# Design review of a minibinder against a DUF6285 protein

The target was a DUF6285 domain-containing protein from Phenylobacterium: MITHPRTEELVESVRLWIDEIRPTLDPRNAFLARVAANALATVHRELTHGPDAEADAVRLVSGLLDREGGHAELNSELCDRIRSGDFTVETPGLLAALAVMARNQLAIDQPNYKPEGSL

The starting design was a 76-residue minibinder: EEEEEEEEELKKMLKFIRALGKIFVSRLRKNFEIYVLVYELLKRSGGSSEHLEVAKLFPAAAEARFKNFQKFELLR

Backbone model:
Amino acid sequence: MITHPRTEELVESVRLWIDEIRPTLDPRNAFLARVAANALATVHRELTHGPDAEADAVRLVSGLLDREGGHAELNSELCDRIRSGDFTVETPGLLAALAVMARNQLAIDQPNYKPEGSL
Amino acid sequence: EEEEEEEEELKKMLKFIRALGKIFVSRLRKNFEIYVLVYELLKRSGGSSEHLEVAKLFPAAAEARFKNFQKFELLR
């Protein structure tokens, strides 16, 4: 059963409304409205892309640990393996998995990030 | 009348935004440990060029998430 509007659609609608009224606000409220609009844009990306990013992390970490589990359990064990030294930069697939996870997180949190060290 | 209804809608929206901020705070705490551990892992390896992309990406991801958390704190 698909119900609309979805939460991400409601968040986007509120963001657009805030941007519409912002020019009519005094300077303090205009600043807060800009902060709120930026925060909602991030939430919209989290709701839209977050499930896929989490699924990627589960898939990658499950492969590294050779086990199934929830995201929190897998993340905790990955941290344990890195902390203990069982996983190192030489561990096959570790750095590649970490790069994917970081890129997916950046796409949500800072989509304008320039990984080429450019600036 | 209309002004009162608009003010009530604004209050509801701010309350909604504050609730979303709590969700982001929880997610930040879960991701912080791996950022520290990845940084330490890369320092132990001597920082070869093939590791530099990950060494840049993870601090950038942590900083980006922290900056977004700060937005919700400003709206409190």

The site was mostly helical. Binder helix 1 ran from target W17 past L40 and V43 to I82 and V89. Helix 2 returned along target L98, A102 and L106 and ended near V35. Target E46, R83, R103 and D109 added charge to this largely nonpolar surface. All structures and binding effects described here were computed, not measured.

## L20V+A60E+F72N

In the starting design, binder L20 grazed target V11 and L40, A60 lay against target L106 and Y113, and F72 covered target A39. This mutant's affinity was estimated to be lower, and the starting design remained the current lead. The mutant could not be placed reliably. Polar groups may have suited these nonpolar contacts poorly, but no substitution was tested alone.

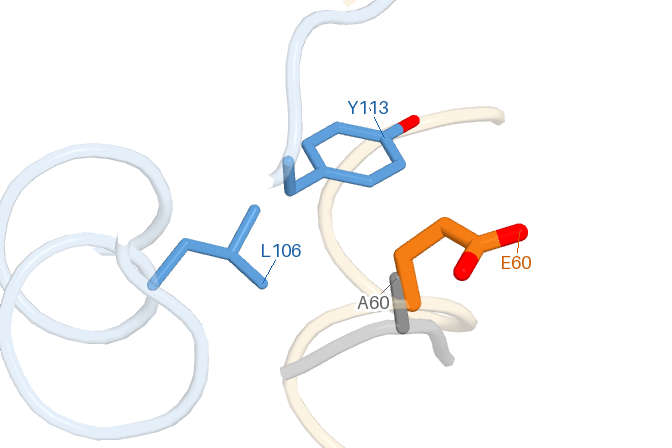
A60E beside target L106 and Y113, with the old side chain gray, the new one orange and target residues blue. Dashes in these pictures mark polar contacts in a single prediction; the text follows the consensus of the predictions, so the two can differ.

## L28Y

Binder L28, in helix 1, had no consistent contact with the target. Predicted affinity improved, and the mutant became the current lead. The tyrosine just reached target E46, while binder V54 gained contact with target L98. A longer side chain ending in a hydroxyl probably suited this acidic spot better than leucine.

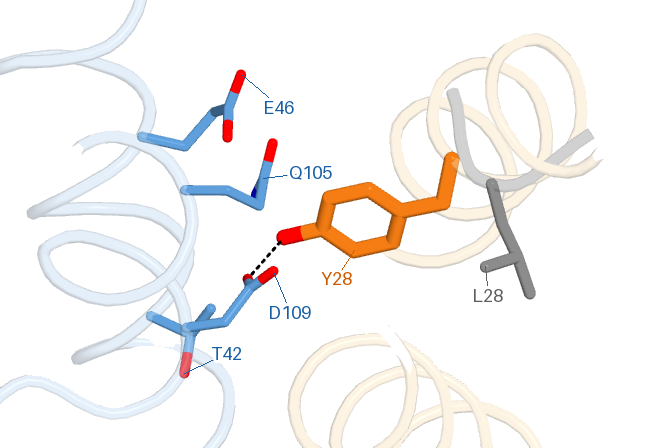
L28Y with target T42, E46, Q105 and D109.

## L10F

Binder L10, early in helix 1, only brushed target W17 in the current lead. With L10F installed, the design was predicted to be a superior binder and was carried forward. The ring settled among target I18, I21, L25, N29, L32 and A33, and binder E7 gained contact with target L25 and the D26 backbone. Phenylalanine apparently filled a mostly hydrophobic pocket that leucine could not.

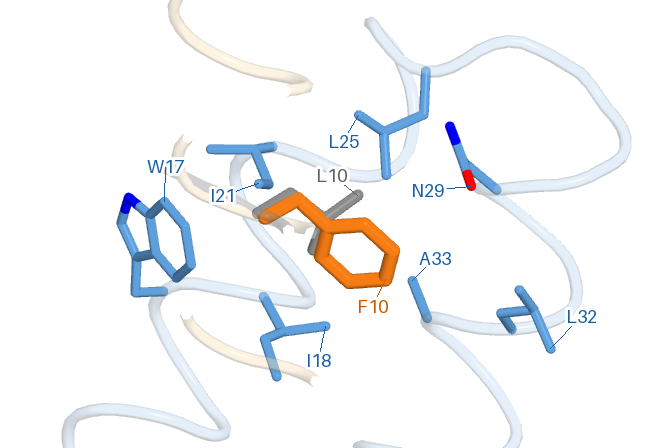
L10F among target W17, I18, I21, L25, N29, L32 and A33.

## E9D+L20V+L41V

Binder E9 rested on target W17, L20 grazed target V11 and L40, and L41 sat against target I82, T88 and V89. Modelled association was disfavored relative to the current lead, which was kept. Binder V20 reached target V43, but D9 and V41 retained only faint contacts. Shortening these side chains may have cost more packing than it gained.

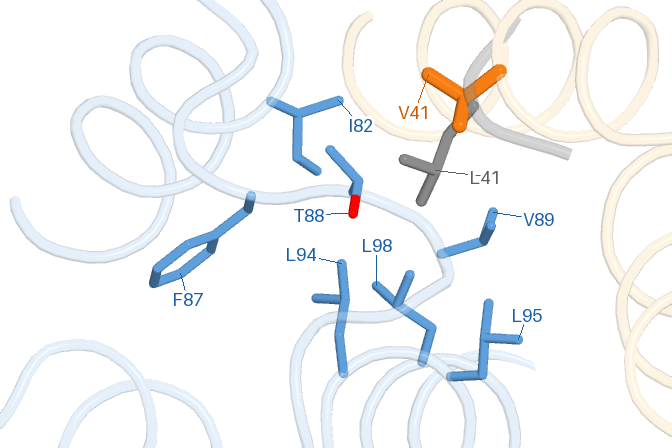
L41V with target I82, F87, T88, V89 and L94.

## L41F

Binder L41 faced target I82 and the loop residues T88 and V89. Predicted affinity stayed about the same, and the substitution was not adopted. The ring added target L94, but binder I34 lost target L78 and binder H51 lost target L95. The gains and losses may have cancelled.

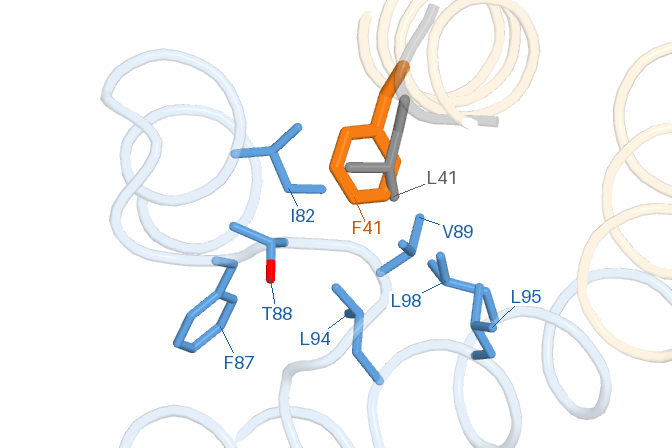
L41F with target I82, T88, V89, L94 and L95.

## A64K

Binder A64, in helix 2, lay against target D109 and Q110. The mutant's affinity was estimated to be far lower than that of the current lead, and it was discarded. No dependable bound structure emerged. Although lysine might have paired with target D109, the likelier reading was that the helix sat too close to accommodate a long side chain.

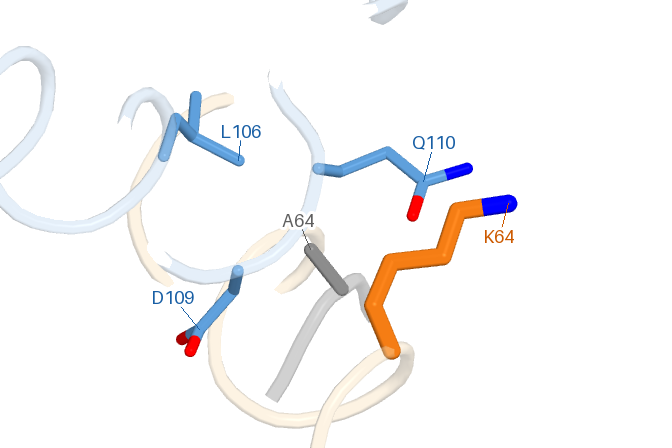
A64K beside target L106, D109 and Q110.

## R65A

Binder R65 formed salt bridges with target E46 and D109. Computed affinity declined, so arginine stayed. Alanine scarcely reached target D109, and distant binder E7 lost its packing on target L25 and its bond to the D26 backbone. Removing the arginine with nothing to compensate probably left this acidic patch poorly matched.

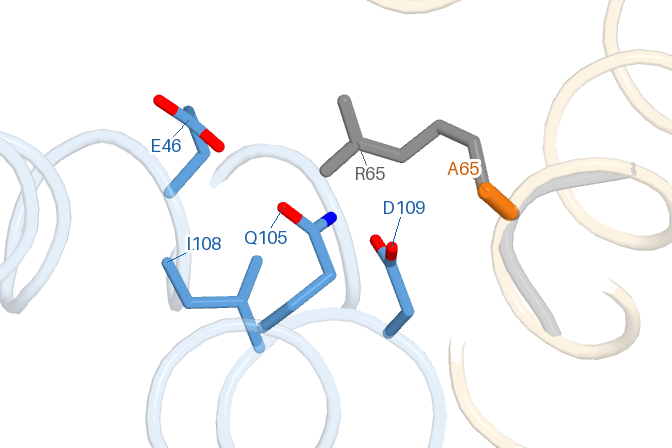
R65A with target E46, Q105, I108 and D109.

## E7L+I17R+A60M

Binder E7 hydrogen-bonded to target N29 and the D26 backbone, I17 touched target L40, and A60 met target L106 and Y113. The mutant was predicted to be a far inferior binder and was dropped. Its placement was uncertain. Lost hydrogen bonds, a buried charge at position 17 and crowding at position 60 were all plausible causes.

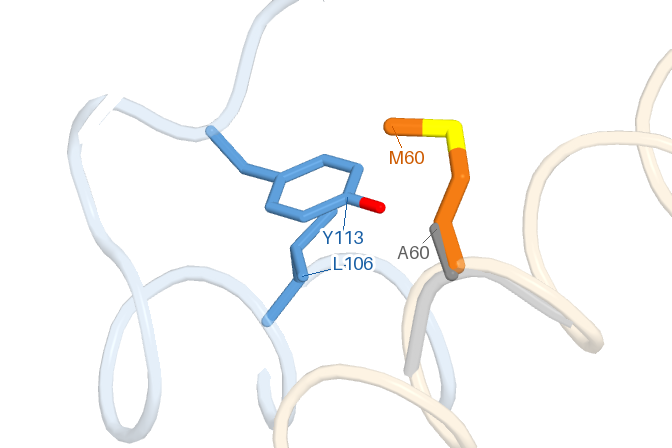
A60M beside target L106 and Y113.

## E6P+E7D+N68L

Binder E6 skimmed target I21 and T24, E7 engaged target L25, D26 and N29, and N68 hydrogen-bonded to target T42 and the D109 backbone. Modelled association was favored over the current lead, which this mutant replaced. Binder P6 rested on target T24, D7 preserved the glutamate's contacts, and L68 exchanged hydrogen bonds for packing against target A39 and T42. Added nonpolar contact may have helped, and proline is often tolerated near the start of a helix, but the contributions could not be separated.

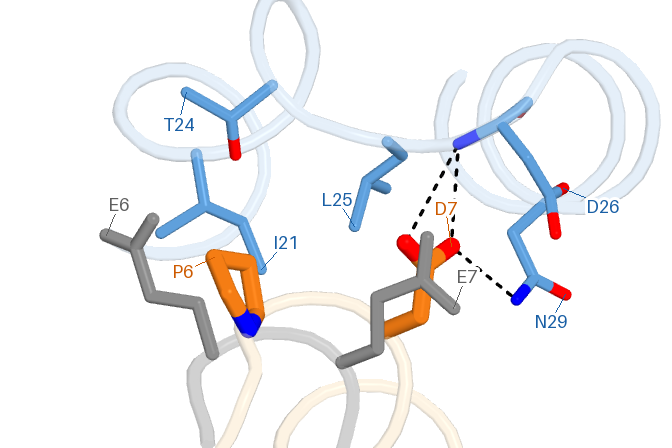
E7D and E6P with target I21, T24, L25, D26 and N29.

## N31L+L42G+E53V

Binder N31 had no lasting contact, L42 lightly touched target V89 and L95, and E53 met target A99 and formed a salt bridge with R103. Predicted affinity went down, leaving the current lead in place. Valine gave up the salt bridge, binder L31 only grazed target Q105, and G42 made no stable contact. The missing charge pair or glycine's tendency to loosen a helix could have been responsible.

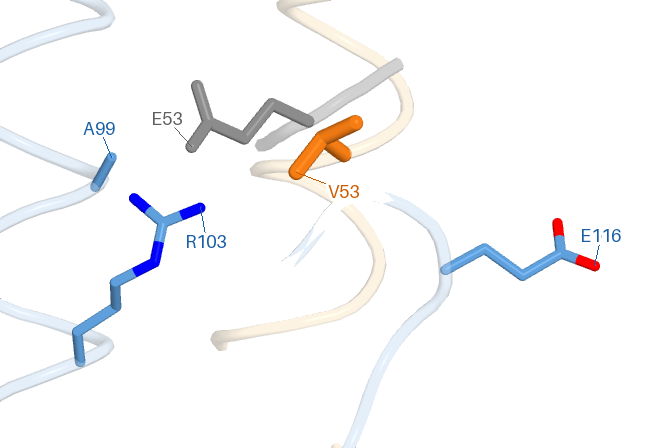
E53V with target A99, R103 and E116.

## F10Y+M13D+F24Y+E53S

Binder F10 filled the pocket around target I18 and L32, and M13 covered target V14 and W17. Binder F24 lay on target V43, E46 and L47, while E53 paired with target R103. Affinity was estimated to be far below that of the current lead, and the mutant was set aside. It had no trustworthy binding mode. Burying an aspartate at position 13 or a hydroxyl at position 10 was a likely penalty, since both groups would have had to shed water.

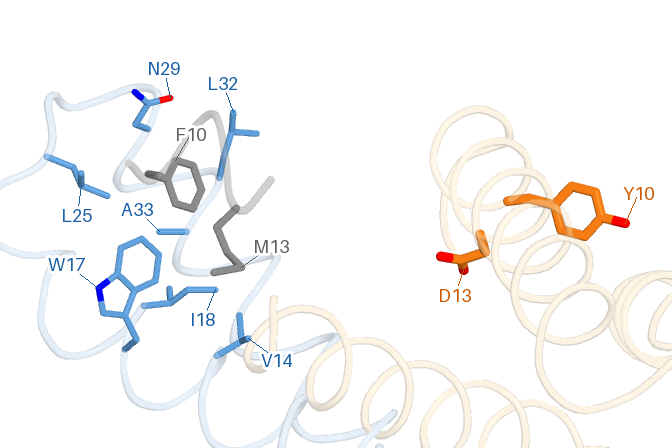
F10Y and M13D laid onto the earlier design's pose, with target V14, W17, I18, L25 and L32.

## F24N+N31Q+Y35I

In the middle of helix 1, binder F24 contacted target V43, E46 and L47, N31 had no regular partner, and Y35 brushed target Q105. Computed affinity declined sharply, and the current lead stood. The complex could not be modelled with confidence. Asparagine may have been too polar to cover target V43, though the other substitutions could also have mattered.

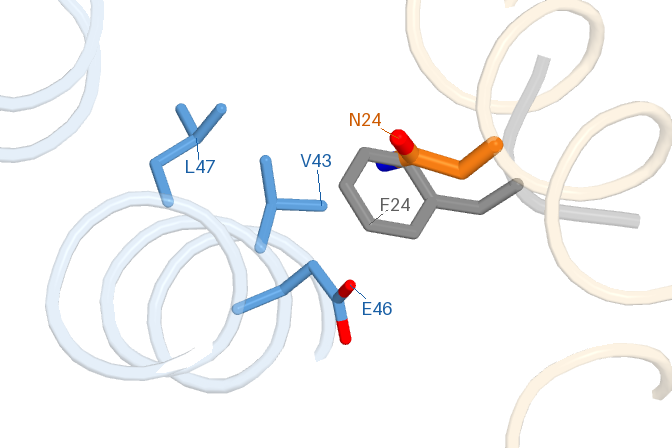
F24N beside target V43, E46 and L47.

## M13I+F58L+R65Y

Binder M13 touched target V14 and W17, F58 lay on target L98 and A102, and R65 bridged target E46 and D109. With these substitutions, the design was predicted to be a much poorer binder and was not kept. Binder I13 retained only target W17, while L58 and Y65 made marginal contacts. Thinner packing at position 58, together with the lost salt bridges, probably outweighed new contacts made by binder Y35.

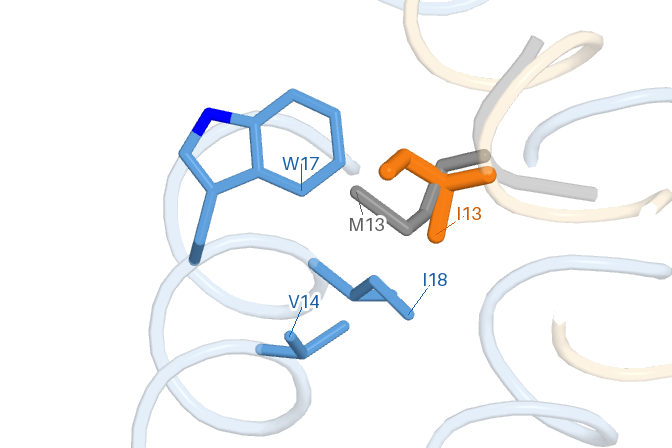
M13I with target V14, W17 and I18.

## N31R+L41F+H51A+F58Y

Binder N31 still lacked a partner, and L41 met target I82, T88 and V89. In helix 2, H51 touched target V89 and L95, and F58 covered target L98 and A102. Association was predicted to be more favorable, making this mutant the current lead.

Binder R31 formed a salt bridge with target E46 and a hydrogen bond with Q105. Binder F41 added target F87 and L94, A51 kept target L95, and Y58 kept its packing while bonding to the target L98 backbone. Binder E33 lost its salt bridge to target R83. Because L41F alone had been neutral in an earlier lead, the gain probably depended on the other substitutions, perhaps through their new polar contacts.

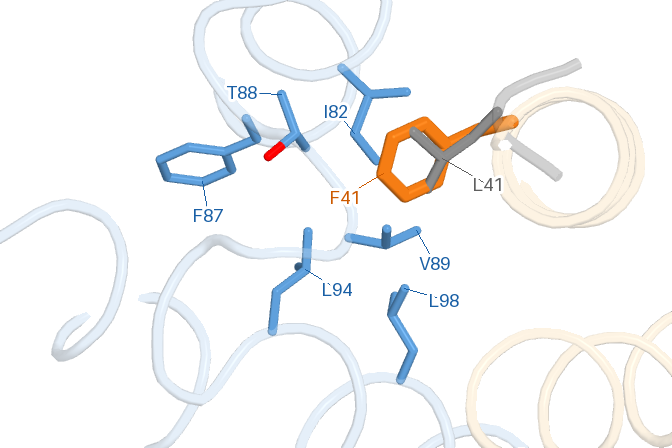
L41F among target I82, F87, T88, V89, L94 and L98.

## M13I+F24T+R65Y

Binder M13 covered target V14 and W17, F24 touched target V43 and E46, and R65 now paired only with target D109. Predicted affinity went up, and the mutant took over as the current lead. Binder I13 held target W17 and T24 held target V43, while Y65 had no persistent contact. Binder R27 gained a salt bridge to target E46, and Y28 gained packing against target D109.

M13I and R65Y had also appeared in a much weaker predicted binder. This time position 58 remained aromatic and helix 1 arginines served target E46, which may have made R65 dispensable.

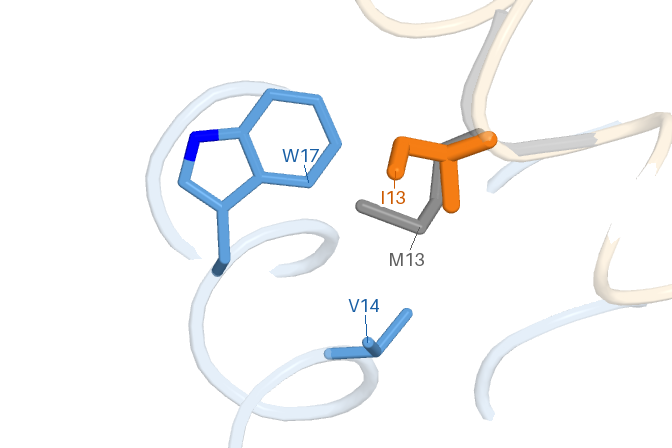
M13I beside target V14 and W17.

## D7H+K56L+A61Y+K71S

Binder D7 engaged target L25, D26 and N29, and K56 grazed target Y113. Binder A61 sat against target L106, and K71 lay along target V35 and A39. The mutant's affinity was estimated to be far lower than that of the current lead, so it was rejected. Binder H7 made only a hydrogen bond to target D26, L56 bonded through its backbone to target Y113, and S71 made little contact. Binder Y61 met target Q105 and D109 instead of L106, and L57 lost target A99 and L106, suggesting that the bulky ring had displaced helix 2.

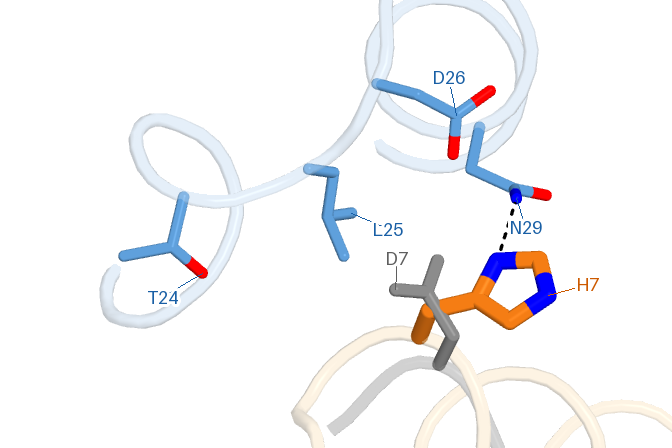
D7H with target T24, L25, D26 and N29.

## The final design

The best design carried E6P+E7D+L10F+M13I+F24T+L28Y+N31R+L41F+H51A+F58Y+R65Y+N68L. It was predicted to bind far better than the starting design, with a confidently modelled interface.

Its sequence was: EEEEEPDEEFKKILKFIRALGKITVSRYRKRFEIYVLVYEFLKRSGGSSEALEVAKLYPAAAEAYFKLFQKFELLR

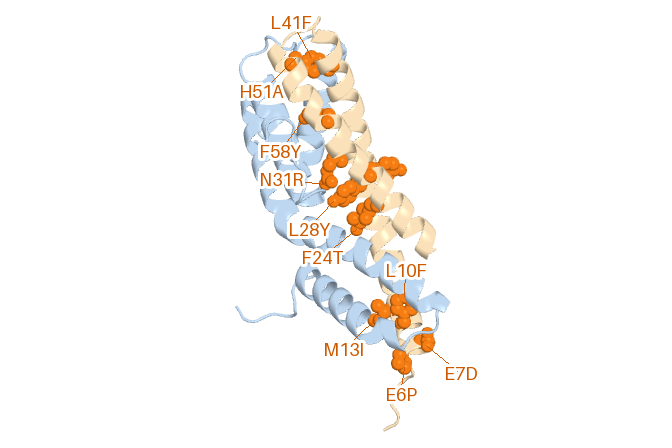
The final complex, with the target pale blue, the binder pale orange and side chains that differ from the start as orange spheres.

## What this target wants from a binder

The predictions favored hydrophobic packing along both binder helices. The clearest anchor was phenylalanine at position 10, in the pocket lined by target I18, L25, L32 and A33. Less directly, they supported a nonpolar residue at 13 against target W17, leucine or phenylalanine at 41 near target I82 and V89, an aromatic ring at 58 by target L98 and A102, and leucine at 68 against target A39 and T42.

At target E46 and D109, the predictions favored tyrosine at binder position 28 and nearby arginine, supplied first from position 65 and later from 27 and 31. Aspartate or glutamate at binder position 7 maintained hydrogen bonds to target N29 and the D26 backbone.

The predictions argued against lysine at binder position 64 and against removing arginine from the acidic patch without a replacement. On the weaker evidence of combined substitutions, they also disfavored larger residues in place of binder alanines 60 and 61, charges at 13 and 17, and smaller side chains at 41 and 58.